# A nanobody against dinitrogenase iron-molybdenum cofactor biosynthesis protein

Target sequence: MKKIAVSVDTDEGLKSPVSQHFGRCPYYVVVEVEADKIVANTVHKNPYAGSHQSGVMPEFIRSLGADVIISGGMGPRAIGFFQQLGIEPQTGVTGTVEEVVRRYIAGEAGGASPCGHSR

Starting nanobody: DVQLVESGGGLVHPGGSLRLSCAASGRTSSLKLTGWFRQAPGKDREFVAAITRDGDSRYYADSVQGRFTISRDNDKNSVYLQMNSLKPEDTAVYYCAARLELDYRDYRTNWQYWGRGTQVTVSS

The site centred on the target strand running from Ile38 to Lys45, which paired backbone to backbone with the binder's CDR2 and adjoining framework. CDR3 lay alongside, reaching target Lys3, Glu32 and the helix end around Leu64. Numbering is sequential along each chain and follows no antibody scheme.

All structures and effects of mutations were computed, not measured. Each trial was made on the running best, initially the starting nanobody.

## Side chains facing target Glu32 and Asp11

Trial 1 tested Tyr107His, and the verdict was a large loss in predicted binding. In CDR3, Tyr107 had hydrogen-bonded to target Glu32 and rested against both it and Thr42. The variant could not be placed reliably, so it is only an inference that the shorter histidine failed to replace those contacts in this setting.

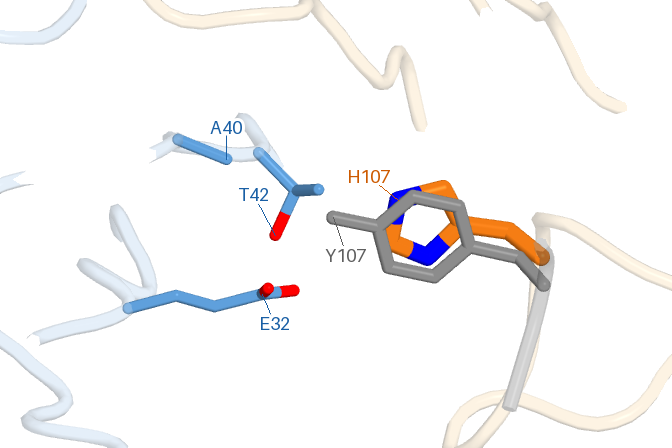
Tyr107His, with the old side chain in gray, the new one in orange, and target Glu32, Ala40 and Thr42 in blue. In every panel, a dashed line is a polar contact in that particular model; some don't hold up in repeat predictions, and the text doesn't count them.

When Arg58His was introduced in trial 2, the predicted complex was far weaker. This CDR2 arginine had formed a salt bridge with target Asp11 and a backbone hydrogen bond with target Val43. No dependable binding mode emerged with histidine, which is shorter and mostly uncharged, and may have suited that strand position poorly.

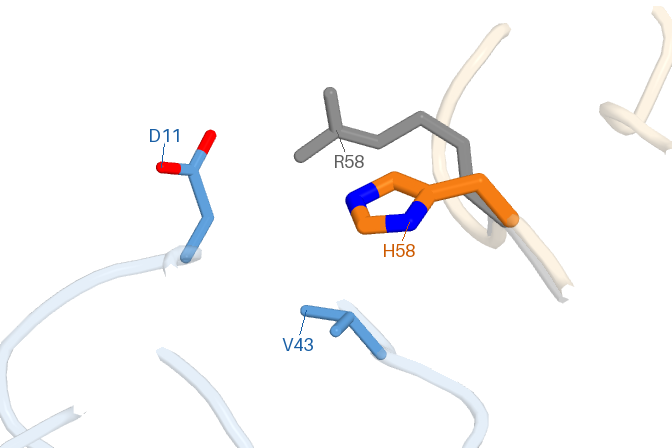
Arg58His beside target Asp11 and Val43.

For predicted binding, Arg108Val in trial 3 was very harmful. The CDR3 arginine had made a salt bridge with target Glu32, which a short, nonpolar valine cannot do. Losing that charge pair was a plausible cause, although the variant's position on the target was uncertain.

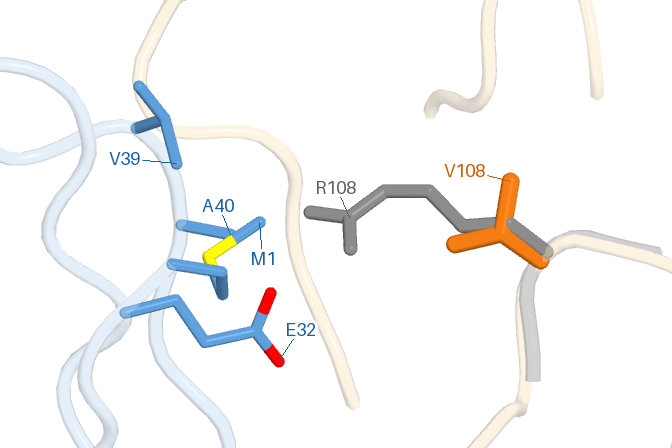
Arg108Val laid onto the earlier design's pose, with target Met1, Glu32, Val39 and Ala40.

## The surface around target Thr42 and His44

Once Ile replaced Tyr in CDR2 (Tyr59Ile) and Tyr104Asn was made in CDR3, the trial 4 binder was predicted to grip far more tightly than the running best. Binder Tyr59 had leaned on target Thr42 and His44, whereas isoleucine touched only Thr42. Binder Tyr104 had lain against target His44 and Leu64. Asparagine kept the Leu64 contact and added hydrogen bonds to the backbone of target Ser63 and, through its own backbone, to target Lys3.

Elsewhere, binder Ser57 and Tyr107 stopped packing against target His44 and Thr42, respectively, and binder Arg105 lost a hydrogen bond to the backbone of target Arg62. Removing two bulky rings may have eased crowding near His44, and a small amide suits the exposed backbone at a helix end. Neither mutation could be credited alone, and both were carried forward.

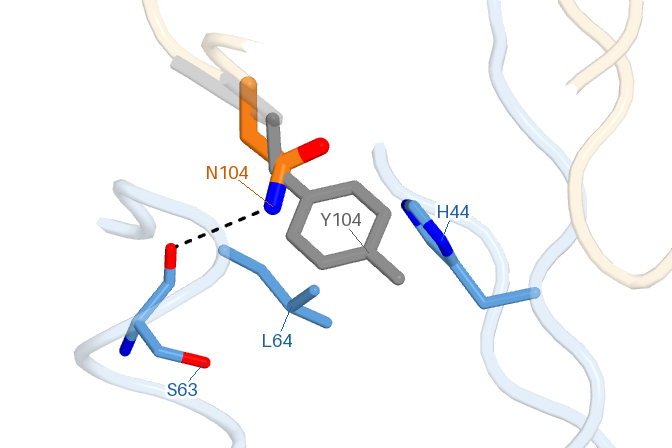
Tyr104Asn beside target His44, Ser63 and Leu64.

In trial 5, Ser57Lys with the reversion Ile59Tyr seemed to leave predicted affinity much lower. In CDR2, Ser57 had hydrogen-bonded to target His44 while Ile59 sat against target Thr42. Two larger side chains may have crowded the strand pairing, but there was no trustworthy pose, and their effects could not be separated.

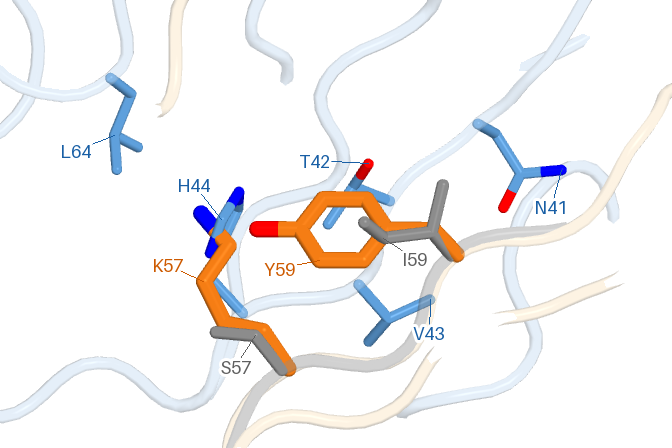
Ser57Lys and Ile59Tyr laid onto the earlier design's pose, with target Asn41 to His44 and Leu64.

Trial 6 tested Tyr107His again, and the verdict was a large gain in predicted binding. The tyrosine had been packed against target Glu32 and hydrogen-bonded to it, while histidine only grazed it. Binder Arg105 gained contact with target Lys3 and a salt bridge with target Asp67, and binder Asn104 lost its backbone bond to Lys3.

The smaller ring may have let CDR3 settle differently. Since the same mutation had fared badly in trial 1, its benefit evidently depended on Ile59, Asn104 or both. His107 joined them in the running best.

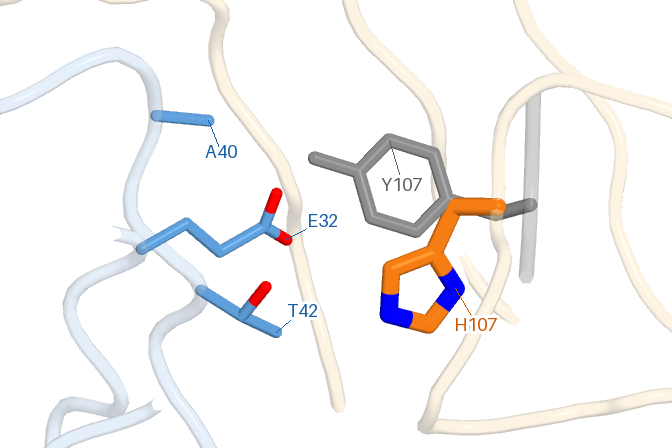
Tyr107His beside target Glu32, Ala40 and Thr42.

## CDR2 along the target strand

When Ser57Asn was introduced in trial 7, the modelled complex was much weaker. The serine's hydrogen bond to target His44 lay in the middle of the paired strands. Asparagine can also form hydrogen bonds, but it gave no convincing arrangement, suggesting that size or geometry mattered as well as polarity.

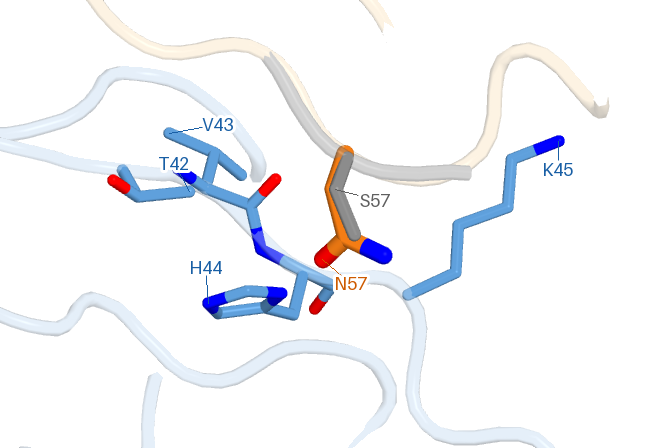
Ser57Asn laid onto the earlier design's pose, with target Thr42 to Lys45.

For computed binding, Ile59Val in trial 8 was very harmful. Valine still met target Thr42, and the binder even regained two interactions: Arg58 with target Asp11, and the Asn104 backbone with target Lys3. The contacts did not explain the loss, though isoleucine's extra carbon may have filled the space better.

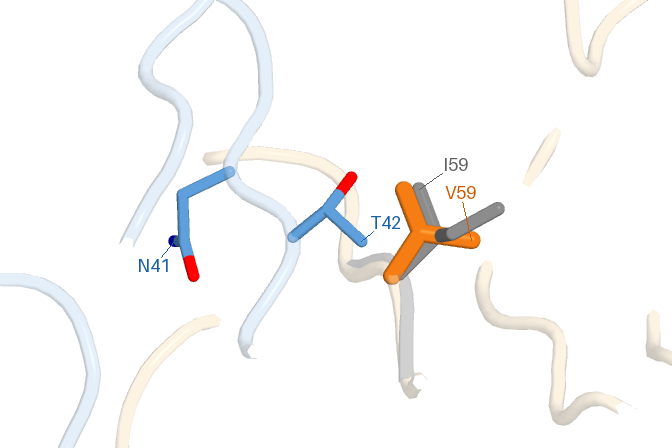
Ile59Val beside target Asn41 and Thr42.

Once Ser57Asp was made in trial 9, the binder was expected to hold the target far more loosely than the running best did. A carboxylate replaced the hydroxyl that had bonded to target His44, and the binding mode became unclear. As with asparagine, extra bulk was a possible cause.

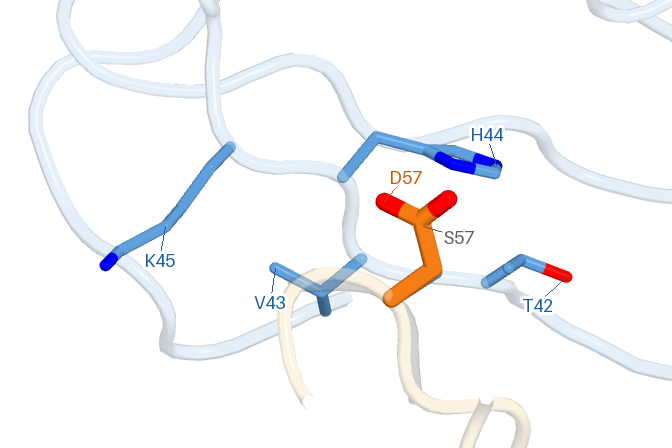
Ser57Asp beside target Thr42 to Lys45.

In trial 10, Asp56Gly with His107Arg appeared to leave predicted affinity far lower. In the running best, CDR2's Asp56 held target Lys45 through a backbone hydrogen bond, packing and a salt bridge, while CDR3's His107 hardly reached target Glu32. Glycine removed the charge and probably loosened the backbone, and arginine added length and positive charge. Without a reliable pose or separate trials, neither could be blamed alone.

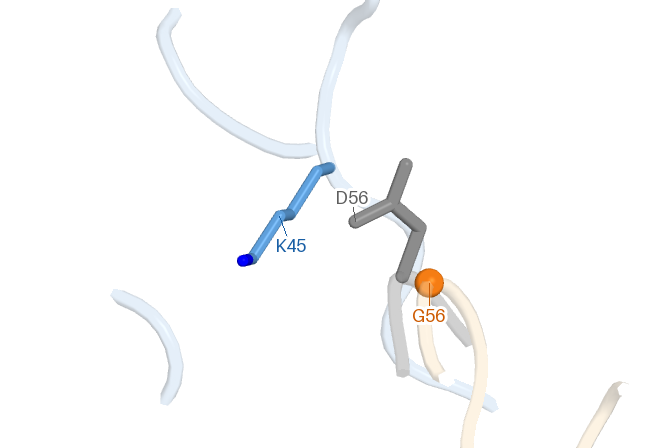
Asp56Gly beside target Lys45.

Trial 11 tested Thr52Ser, and the verdict was a large predicted loss. Neither residue at this CDR2 position made lasting contact with the target. The two interactions regained in trial 8 returned here too, so contacts again offered no explanation. Threonine's methyl group may have supported the loop's shape.

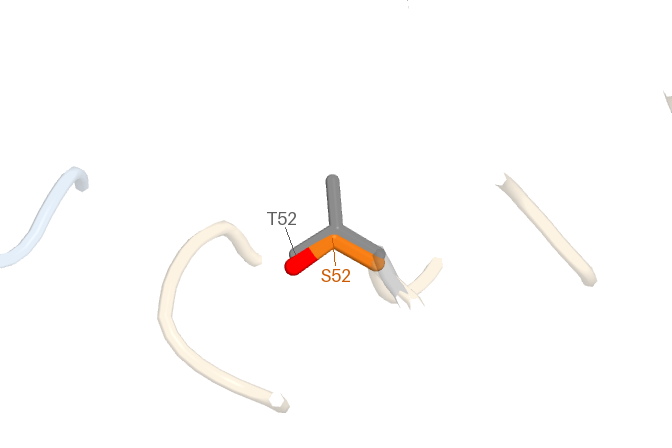
Thr52Ser, with no target residue near enough to be drawn.

When Ser57Arg was introduced in trial 12, the predicted complex was far weaker. A long, positive side chain replaced the small partner of target His44, and the binder found no clear placement. Poor results with neutral, negative and positive replacements pointed to size more than charge.

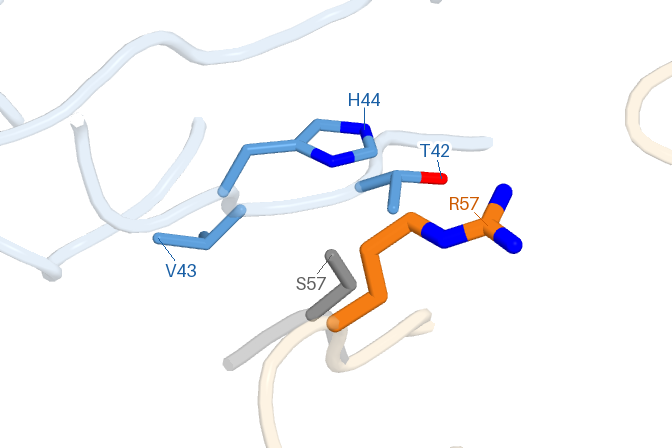
Ser57Arg beside target Thr42, Val43 and His44.

For modelled binding, Ser57Thr with Ile59His in trial 13 was very harmful. The original residues had contacted target His44 and Thr42, respectively, but the variant's contacts could not be assigned. Threonine kept a hydroxyl while adding a branch, and histidine put a polar ring in place of an aliphatic chain. Either could have disturbed the fit.

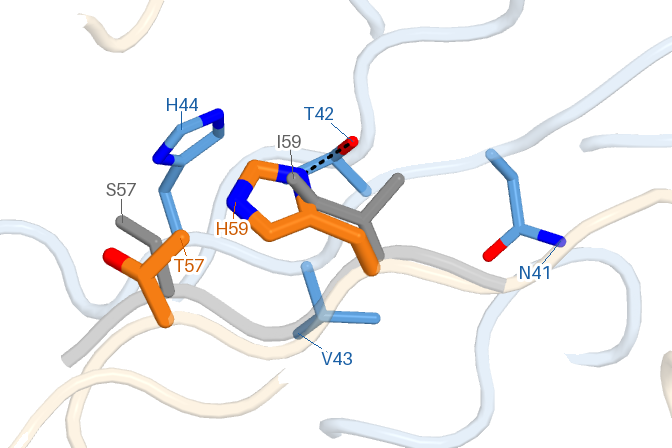
Ser57Thr and Ile59His beside target Asn41 to His44.

## The CDR3 arginines

Once Arg105Tyr and Arg108Asn were made in trial 14, the binder was predicted to grip more loosely than the running best, a clear but smaller setback than the earlier ones. Binder Arg105 had touched target Lys3 and Gly65, hydrogen-bonded to the Gly65 backbone and paired with target Asp67. Tyrosine lay against target His44 and Leu64 instead.

Binder Asn108 made no consistent contact in place of the salt bridge to target Glu32, and binder Asn104 lost its bond to target Ser63. The new aromatic packing apparently did not make up for the lost polar interactions, though each mutation's share was unknown.

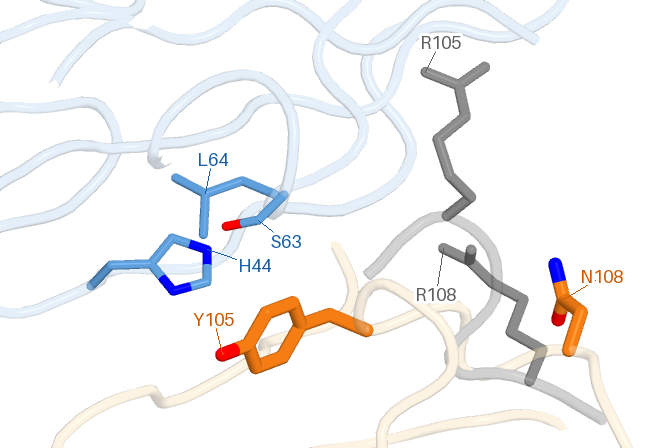
Arg105Tyr and Arg108Asn, with the old binder laid onto the new pose, near target His44, Ser63 and Leu64.

## CDR2 opposite target Val43 and His44

In trial 15, Arg58Asn seemed to leave computed affinity much lower. Binder Arg58's only steady contact in the running best was its backbone bond to target Val43, which asparagine could in principle keep, yet no credible pose resulted. Arginine may have favored the strand shape, or attracted target Asp11, better than either asparagine or histidine.

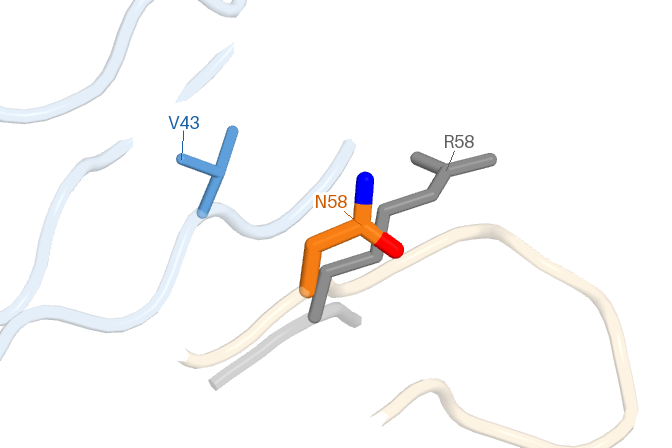
Arg58Asn beside target Val43.

Trial 16 tested Ser57Gln, and the verdict was a large loss in predicted binding. Exchanging the hydroxyl that bonded to target His44 for a longer amide left the complex poorly defined, again consistent with limited room at this position.

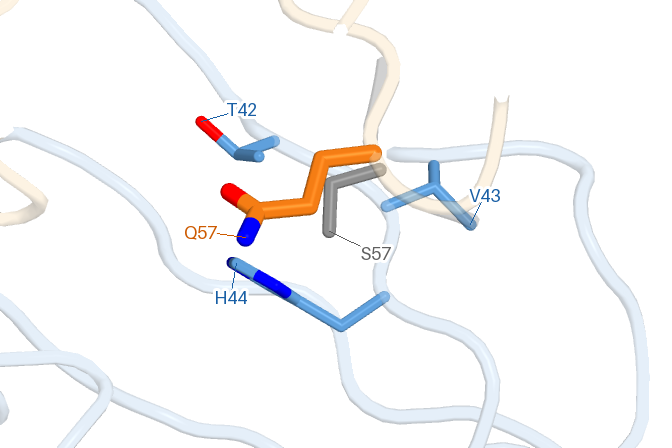
Ser57Gln beside target Thr42, Val43 and His44.

## The whole interface

The overall best design came from trial 6 and carried Tyr59Ile, Tyr104Asn and Tyr107His. It was predicted to bind far better than the starting nanobody, with a confidently modelled interface.

Final sequence: DVQLVESGGGLVHPGGSLRLSCAASGRTSSLKLTGWFRQAPGKDREFVAAITRDGDSRIYADSVQGRFTISRDNDKNSVYLQMNSLKPEDTAVYYCAARLELDNRDHRTNWQYWGRGTQVTVSS

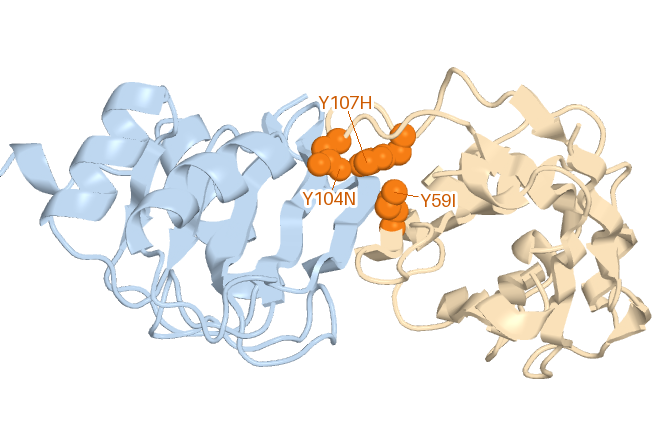
The final complex, with the target in pale blue, the binder in pale orange and the side chains that differ from the start as orange spheres.

The predictions favored a binder that paired with the target strand, using the backbones of Asp56, Arg58, Tyr60 and Asp62 against target Lys45, Val43, Asn41 and Val39, respectively. Binder Gln65 added contacts with target Leu14 and Asn41. In CDR2, they favored a small hydroxyl at 57, arginine at 58, isoleucine at 59, threonine at 52 and, less certainly, an acid at 56.

In CDR3, they favored a small amide at 104 by the helix end, though this was tested only alongside Ile59, and arginines at 105 and 108 facing target Asp67 and Glu32. Histidine at 107 helped only after the tyrosines at 59 and 104 had been replaced. The predictions argued against enlarging binder residue 57, trimming 52 or 59 by even one carbon, or giving up the interface arginines.